# Reading the Contact Surface of an SRPBCC Domain-Containing Protein Through Minibinder Variants

The target is an SRPBCC domain-containing protein from Bacteroidota: MEKFQITINASREKVWDILWDEDTYPVWTAPFSESSQVETDQWKEGSKVLFIDGDSGEGMVSTIAKNIPGEFMSFRHIGIYKNGVEDTESAQAREWSGEENYTLKTVNGKTELVVEMDIDEQHKSMFEDLWPKALRTVKELAEEK

The starting minibinder, and the first template, is: PAYFYLWYGTPKFKELKEDVEKVKNKENLTEEELEKIARNYKILIRGMFKNEAKEYAKENLSEKALKQVEEAV

Computed backbone of the complex, before any changes:
């Protein structure tokens, strides 16, 4: 599991809101996709979340494995969303299962944000370039106000 | 959320590479070939595989075919 982190001069509550608000989520995730969207009925443990590419309408089906507001968010990726259909059972859907975890701690009056995810060796350098860009955007948004 | 874009982009980049290899030596793409390539290329150049997709197309399509793809997106 690979680890990426940043220190942000803002409260954990502010950073948490920037991460998961429907208006700021697409902004900080833009390095991964310019058309990034997230859909869920509720931001609650056990709820389903769709991470969607707005250009294709295709996505990933995930569950919220844990949600400790202002402290910890864990997504368990469980399948594929394509053509309006969720597939969580096929070998293809199962091949890409994994966890993506966000931890916030207060350290010396600032927020330490740590993101952890499983990454294949061949894609490691790509995320080493992209995650700092995404996290810098979270920092900039959180520190603006 | 980042894991999704890796999962989503990887097979689309693989498809792009396969389709480009089929037409590697062509100066002009058929309408069907062009639509298939351009659809994935459009998606890839807006995401985390942007540089990879652009590099692969430049290295493996004829100059005329690449221009067709870029104009179609």
């Amino acid at each position: 599991m690979e680890k990426f982190q940043i220190t942000i001069n803002a409260s954990r509550e502010k950073v948490w809101d920037i991460l998961w608000d429907e208006d700021t989520y697409p902004v900080w995730t833009a390095p991964f996709s310019e058309s990034s969207q997230v859909e869920t009925d509720q931001w609650k443990e056990g709820s389903k979340v769709l991470f969607i590419d707005g250009d294709s309408g295709e996505g990933m089906v995930s569950t919220i494995a844990k949600n400790i507001p202002g402290e910890f968010m864990s997504f368990r990726h469980i399948g594929i969303y394509k053509n309006g259909v969720e597939d969580t059972e096929s070998a293809q859907a199962r091949e890409w299962s994994g966890e993506e975890n966000y931890t916030l701690k207060t350290v010396n009056g600032k927020t330490e944000l740590v993101v952890e995810m499983d990454i294949d060796e061949q894609h490691k350098s790509m995320f080493e370039d992209l995650w700092p860009k995404a996290l810098r955007t979270v920092k900039e948004l959180a520190e603006e106000k | 959320p980042a894991y999704f874009y890796l999962w989503y982009g990887t097979p689309k980049f693989k498809e792009l590479k396969e389709d480009v290899e089929k037409v590697k030596n062509k100066e002009n793409l058929t309408e069907e070939e062009l639509e298939k390539i351009a659809r994935n290329y459009k998606i890839l150049i807006r995401g985390m595989f942007k540089n990879e997709a652009k590099e692969y197309a430049k290295e493996n399509l004829s100059e005329k075919a690449l221009k067709q793809v870029e104009e179609a997106v």

Every structure here is a computed model, and every verdict on binding is a prediction drawn from that modeled interface, not a measurement.

1. What happens with aspartate in place of Ala2 and arginine in place of Tyr8, both on the binder's first helix? The pair is predicted to weaken binding, so the starting design remains the template. There, Ala2 sits among the target's Phe32, Met117, Phe127 and Trp131, while Tyr8 hydrogen-bonds to Asp53 and Ser56. The variant has no reliably modeled placement, so new contacts can't be read. Putting a charged aspartate among those greasy residues is a likely problem, though the two edits aren't separated.

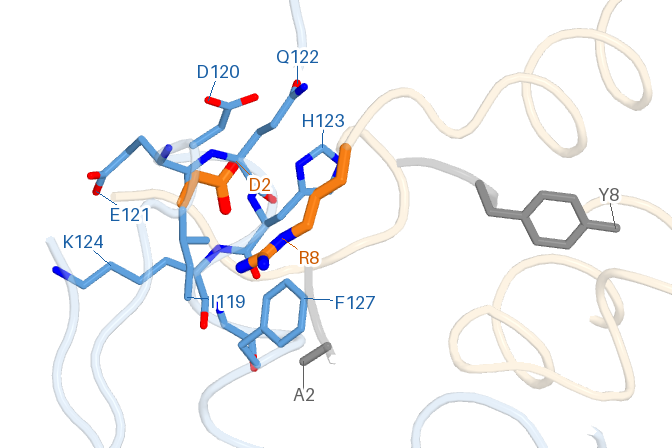
Aspartate in place of Ala2 and arginine in place of Tyr8, laid onto the earlier pose near target residues His123 and Phe127, with old side chains gray, new ones orange and target residues blue. In every panel, a dashed line is a polar contact in that particular model; a bond that most other predictions lack is treated as absent in the text.

2. What if the first helix takes lysine in place of Tyr3, phenylalanine in place of Tyr5, leucine in place of Tyr8 and valine in place of Thr10? Together these are predicted to strengthen binding greatly, and all four carry forward. Lys3 keeps Trp96 and Met117 but gives up Met60, His77 and Ser97. Phe5 loses a hydrogen bond to Ser36 yet still lies against Phe32, and Leu8 stays by Asp53 and Glu58 without its predecessor's hydrogen bonds. Less polar side chains at 5 and 8 may suit the surface better, but no single edit can claim the gain.

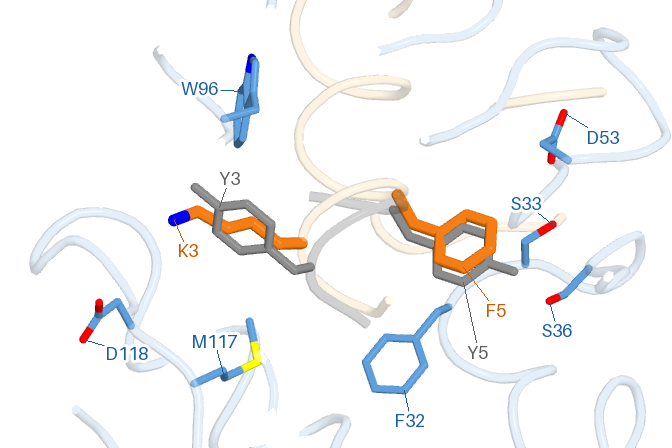
Lysine in place of Tyr3 and phenylalanine in place of Tyr5, near target residues Phe32, Ser36, Trp96 and Met117.

3. Does the new template change with isoleucine in place of Val10 and threonine in place of Pro11? Yes: the pair is predicted to be helpful, and both edits are kept. Val10 only grazes His123, whereas Ile10 rests on Trp96, perhaps because it is slightly larger. Thr11 comes marginally near Lys82, where Pro11 had no steady partner. Lys3 also regains Met60 and His77 but loses Met117, so the credit is shared.

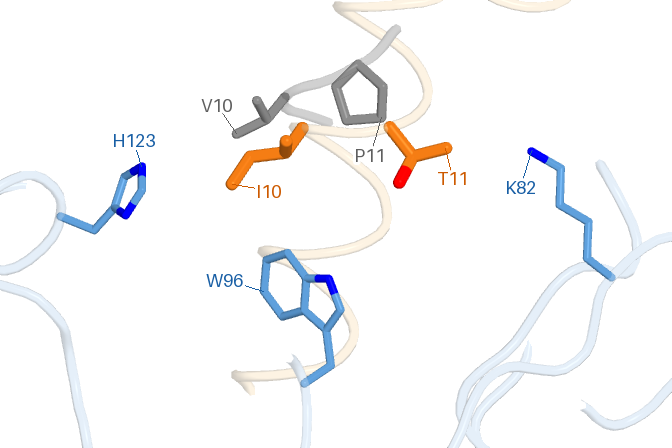
Isoleucine in place of Val10 and threonine in place of Pro11, near target residues Lys82, Trp96 and His123.

4. How does the template respond to glycine in place of Ala2, proline in place of Leu6, valine in place of Lys12 and leucine in place of Arg46? This combination is predicted to be severely harmful, and none of it is kept. In the template, Leu6 meets Trp96, His123 and Phe127, Lys12 forms a salt bridge with Glu58, and Arg46 forms salt bridges with Glu34 and Asp55. The variant cannot be placed with confidence. Losing two positive charges that face target acids probably hurts, but glycine and proline can also disturb a helix.

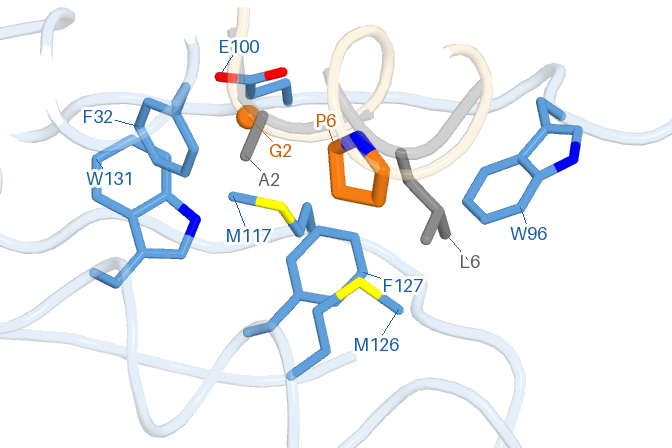
Glycine in place of Ala2 and proline in place of Leu6, near target residues Phe32, Trp96, Phe127 and Trp131.

5. What do tyrosine in place of Phe5, isoleucine in place of Asn40, valine in place of Ile43 and proline in place of Met48 do? Binding is predicted to weaken greatly, and the template stands. Met48, in a loop, touches Phe32, Met126, Phe127 and Leu130 and pairs backbone to backbone with Phe32; Pro48 keeps only Met126. Tyr5 gains a hydrogen bond to the backbone of Ile52, Val43 stays near Asp55, and position 40 touches nothing steadily. The shorter proline probably cannot cover methionine's greasy patch.

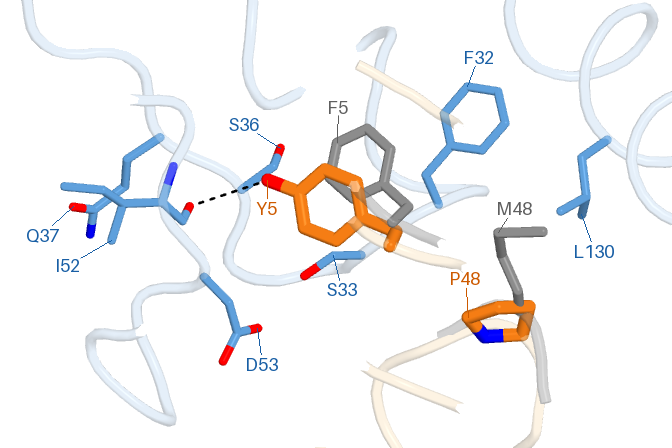
Tyrosine in place of Phe5 and proline in place of Met48, near target residues Phe32, Ser36, Ile52 and Leu130.

6. And valine in place of Ile10, proline in place of Lys14, alanine in place of Asp19 and isoleucine in place of Met48? The group is predicted to be strongly harmful, so the template is unchanged. Ile48 keeps the backbone pairing with Phe32 and contacts with Met126 and Leu130, losing only Phe127. Val10 still meets Trp96, and positions 14 and 19 have no steady target contact before or after. The contacts alone look too similar to explain so large a drop; proline's tendency to disrupt helices is one possible reason.

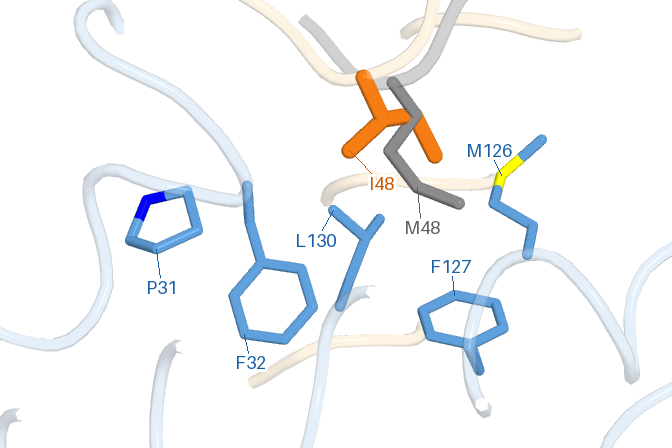
Isoleucine in place of Met48, near target residues Phe32, Met126, Phe127 and Leu130.

7. What follows from glutamate in place of Trp7, valine in place of Ile10, alanine in place of Arg39 and valine in place of Ile43? The variant is predicted to strengthen binding, and all four replacements join the template. Trp7 spans Glu58, Gly59, Met60, Ile80 and Trp96, while Glu7 keeps only Trp96. Val10 drops back to grazing His123, Val43 moves from Asp55 to Asp53, and position 39 touches nothing steadily. Fewer contacts do not explain a gain, and the four edits are not separated.

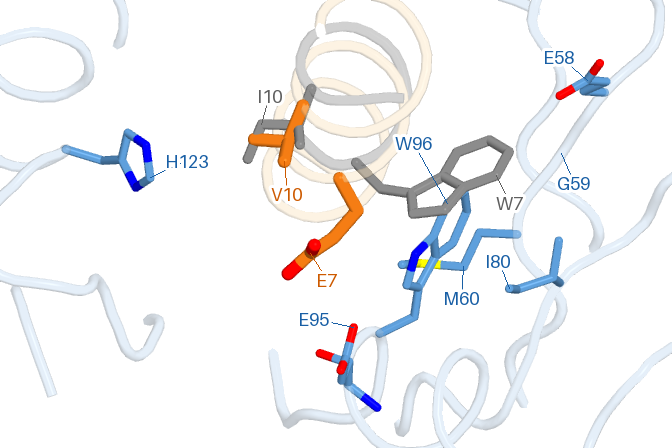
Glutamate in place of Trp7 and valine in place of Ile10, near target residues Glu58, Met60, Trp96 and His123.

8. Can arginine in place of Lys3 and aspartate in place of Glu7 serve the updated template? They are predicted to be harmful, and neither is kept. Lys3 touches His77, Trp96 and Ser97, and its backbone hydrogen-bonds to Glu100. Arg3 has only marginal contacts, including Met60 and Asp118, while Asp7 still meets Trp96. Since arginine keeps the positive charge, its greater bulk may be what fits poorly.

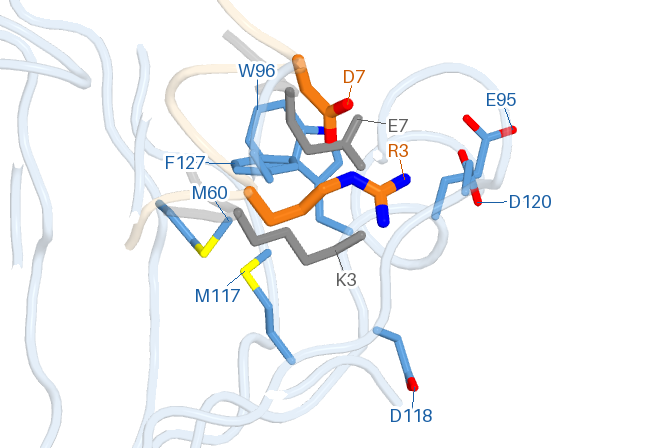
Arginine in place of Lys3 and aspartate in place of Glu7, near target residues Met60, Trp96, Met117 and Asp118.

9. What if tryptophan returns in place of Glu7, with glutamate in place of Lys36, glutamate in place of Lys64 and serine in place of Ala65? This variant is predicted to weaken binding, and the template keeps Glu7. Trp7 recovers Glu58, Gly59, Met60 and Ile80 alongside Trp96, while the other three positions have no steady target contact in either design. The wider contact does not bring a predicted benefit, and the contacts don't say why.

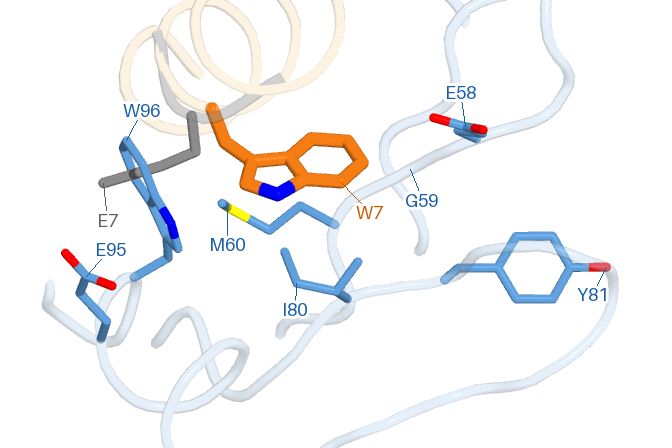
Tryptophan in place of Glu7, near target residues Glu58, Met60, Ile80 and Trp96.

10. How about arginine in place of Lys3 with leucine in place of Phe49? The two are predicted to be very harmful together, and the template holds. Arg3 hydrogen-bonds to the backbones of Glu95 and Ser97 and keeps Trp96, but loses His77 and the backbone bond to Glu100. In the loop, Leu49 still reaches Met126, as Phe49 did. Ala2 also loses its backbone bond to Glu100, so the helix's start may be less well anchored.

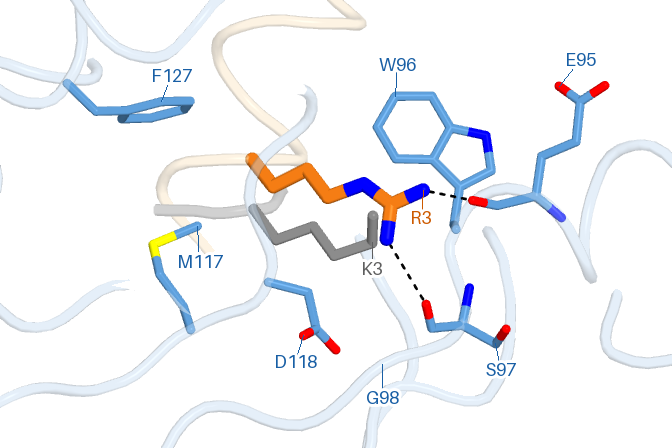
Arginine in place of Lys3, near target residues Glu95, Trp96, Ser97 and Asp118.

11. What do glutamate in place of Lys3 and leucine in place of Glu7 bring? A loss: the pair is predicted to weaken binding, and the template is untouched. Glu3 makes only marginal contacts around His77, Trp96 and Glu100, while Leu7 still lies against Trp96. Placing a negative charge near Glu100 is a plausible cost. Met48 also loses its backbone pairing with Phe32.

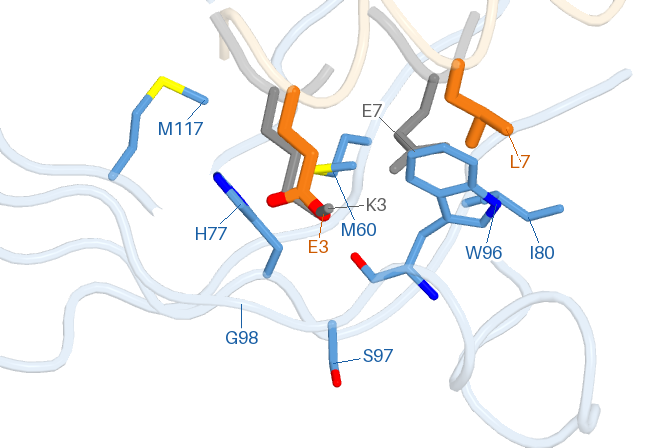
Glutamate in place of Lys3 and leucine in place of Glu7, near target residues Met60, His77, Trp96 and Met117.

12. Where do tyrosine in place of Phe5, arginine in place of Glu7, phenylalanine in place of Leu8 and aspartate in place of Glu15 lead? Together they are predicted to be harmful, so the template carries on. Tyr5 keeps Phe32, Ser33 and Ser36 and adds a hydrogen bond to Tyr25. Phe8 adds Glu58 to Asp53 and Trp96, Arg7 retains Trp96, and Asp15 loses a marginal touch on Lys82. The contacts mostly hold or grow, so they leave the loss unexplained.

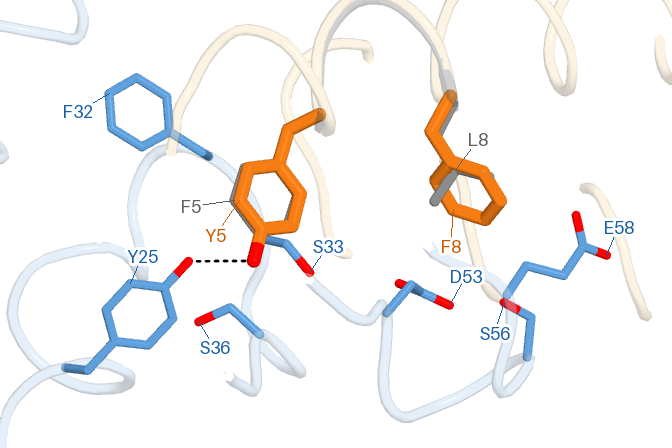
Tyrosine in place of Phe5 and phenylalanine in place of Leu8, near target residues Tyr25, Phe32, Asp53 and Glu58.

13. What about phenylalanine in place of Ala2, tyrosine in place of Leu8, arginine in place of Lys12 and histidine in place of Lys42? Predicted binding falls sharply, and nothing is carried over. Phe2 gains Thr29 but loses Met117 and the backbone bond to Glu100. Tyr8 trades Asp53 and Trp96 for Glu58, Arg12 loses the salt bridge with Glu58, and His42 loses the one with Asp55. Phenylalanine may simply be too large for alanine's space, though the lost salt bridges could matter as much.

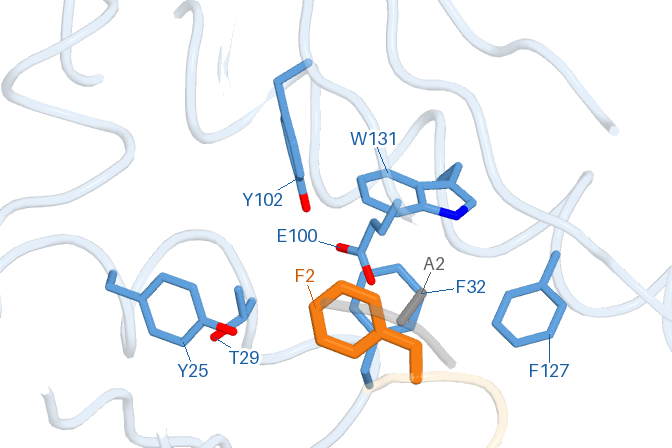
Phenylalanine in place of Ala2, near target residues Thr29, Phe32, Phe127 and Trp131.

14. Does the first helix accept tyrosine in place of Lys3, Phe5 and Leu8, plus proline in place of Thr11? The set is predicted to be strongly harmful, and the template stays. Yet Tyr3 touches more of the target, including Met60 and Met117, and hydrogen-bonds to the backbone of Ser97. Tyr5 keeps its neighbors, Tyr8 gains hydrogen bonds to Ser56 and Glu58, and Pro11 has no steady contact. Richer contacts do not account for the drop.

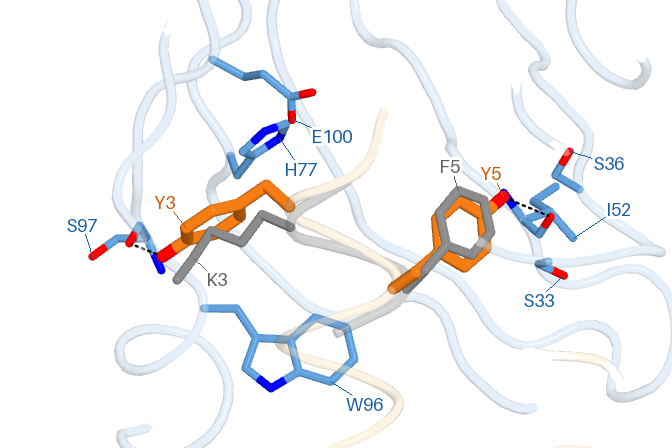
Tyrosine in place of Lys3 and Phe5, near target residues Ser36, His77, Trp96 and Glu100.

15. What comes of arginine in place of Glu7, glutamate in place of Lys12, alanine in place of Arg46 and tyrosine in place of Met48? The combination is predicted to weaken binding greatly, and the template remains. Lys12 and Arg46 face Glu58, Glu34 and Asp55 through salt bridges, and Met48 covers Phe32 and Leu130. The model gives no trustworthy placement for the variant. Removing positive charge opposite those acids likely contributes, but the edits cannot be told apart.

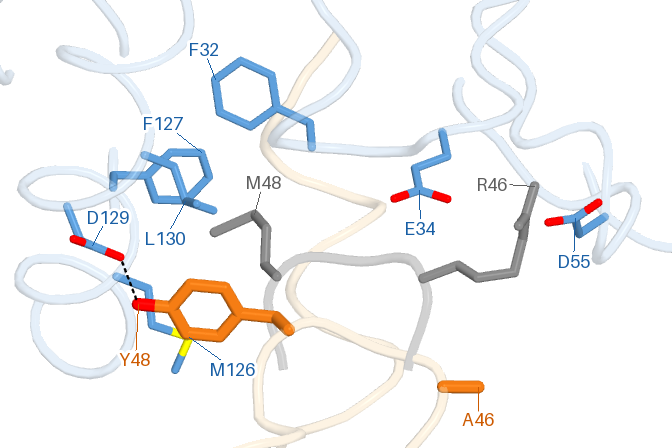
Tyrosine in place of Met48 and alanine in place of Arg46, near target residues Phe32, Glu34, Asp55 and Leu130.

16. Is there room for glutamine in place of Glu15 and tyrosine in place of Phe49? The variant is predicted to be very harmful, and the template is retained. Gln15 loses a marginal touch on Lys82, while Tyr49 still meets Met126. Elsewhere, Lys3 loses Ser97 and its backbone bond to Glu100. These shifts hint at a looser helix start but don't show what causes it.

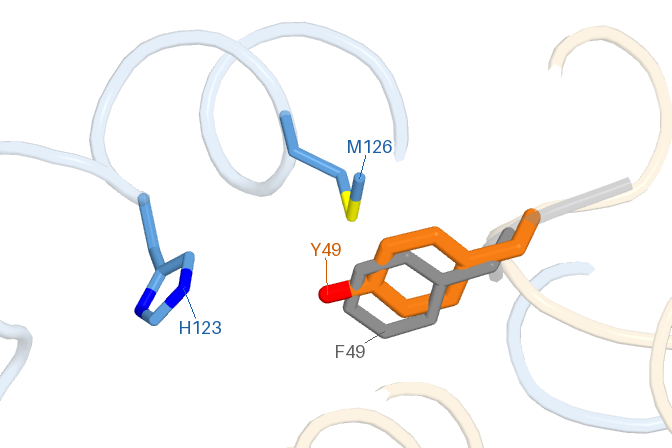
Tyrosine in place of Phe49, near target residues His123 and Met126.

17. What if serine stands in place of Lys3, glutamine in place of Phe5, leucine in place of Val10 and threonine in place of Gly47? They are predicted to be harmful as a group, and the template is kept. Ser3 hydrogen-bonds to His77 and Glu100 but loses Trp96 and Ser97. Gln5 bonds to Ser36 and still touches Phe32, Leu10 rests on His123, and position 47 changes little. Polar glutamine is probably a poorer match for Phe32 than phenylalanine.

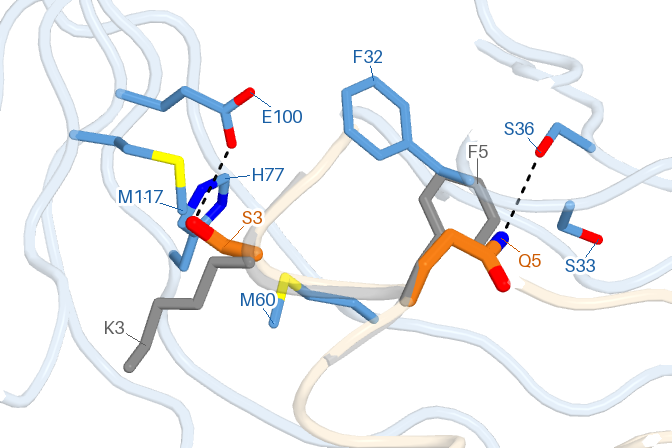
Serine in place of Lys3 and glutamine in place of Phe5, near target residues Phe32, Ser36, His77 and Glu100.

18. How do glutamate in place of Lys3, valine in place of Phe5, alanine in place of Glu7 and threonine in place of Val10 fare? Poorly: binding is predicted to weaken greatly, and the template is unaltered. Glu3 loses Trp96 and Ser97 while meeting Glu100, Val5 loses Ser36, Ala7 keeps Trp96, and Thr10 loses its slight touch on His123. A negative charge at position 3, close to Glu100, is a likely liability.

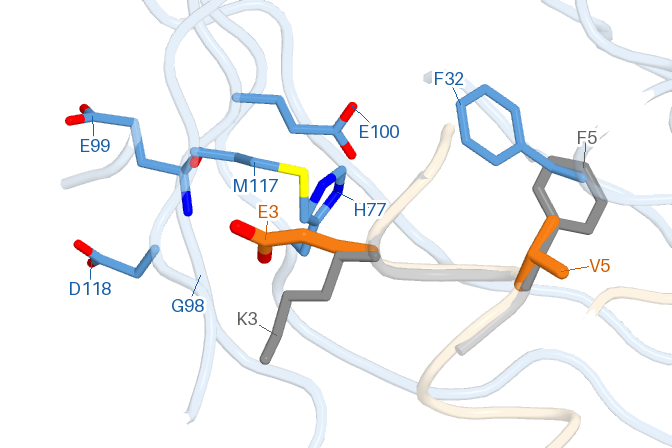
Glutamate in place of Lys3 and valine in place of Phe5, near target residues Phe32, His77, Glu100 and Met117.

19. And arginine in place of Lys3, tryptophan in place of Glu7, valine in place of Thr11 and isoleucine in place of Val43? This variant is predicted to be harmful, leaving the template as it was. Arg3 gains Met60 and hydrogen bonds to the backbones of Trp96, Ser97 and Asp118, and Trp7 again spans Glu58 to Trp96. Val11 touches nothing steadily, Ile43 makes only marginal contacts, and Lys42 loses its hold on Asp55. The contacts gained at 3 and 7 don't explain the result.

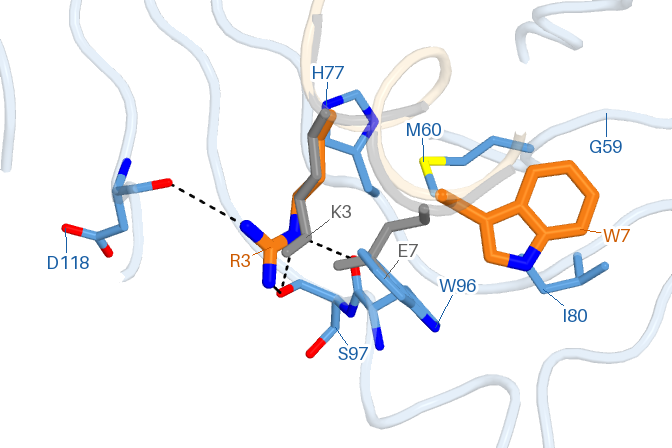
Arginine in place of Lys3 and tryptophan in place of Glu7, near target residues Met60, Ile80, Trp96 and Asp118.

The best design of the run is the seventh variant, predicted to bind far more strongly than the start. It carries Lys3, Phe5, Glu7, Leu8, Val10, Thr11, Ala39 and Val43: PAKFFLELGVTKFKELKEDVEKVKNKENLTEEELEKIAANYKVLIRGMFKNEAKEYAKENLSEKALKQVEEAV

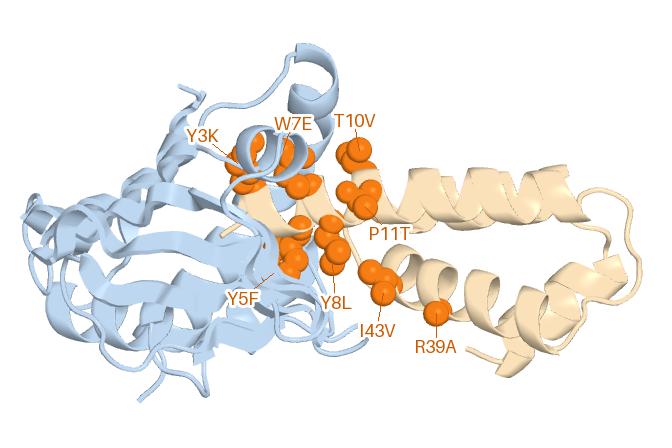
The whole final complex, with the target pale blue, the binder pale orange and side chains that differ from the start shown as orange spheres.

What does this target want from a binder? The predictions favor a first helix with a small residue at 2, beside Phe32, Met117, Phe127 and Trp131; aspartate, glycine and phenylalanine all appear only in weaker variants. At 3, lysine is favored over arginine, glutamate, serine and tyrosine, so neither positive charge nor extra contact is enough alone. At 5, phenylalanine against Phe32 is favored over tyrosine, glutamine and valine, and leucine is the best choice seen at 8. Phe4, never varied, reaches from Phe51 to Trp96.

Glutamate at 7 beats tryptophan in the predictions despite touching less. Position 10 is unsettled, since valine and isoleucine each appear in improved variants.

Positive charges belong at 12, 42 and 46, opposite Glu58, Asp55 and Glu34. In the loop, Met48 suits the greasy patch from Phe32 to Leu130, and Phe49 is favored beside Met126. Avoid removing those charges, placing acids at 2 or 3, or judging a variant by its contact list alone. Most edits came in groups, so these are leanings to test one replacement at a time.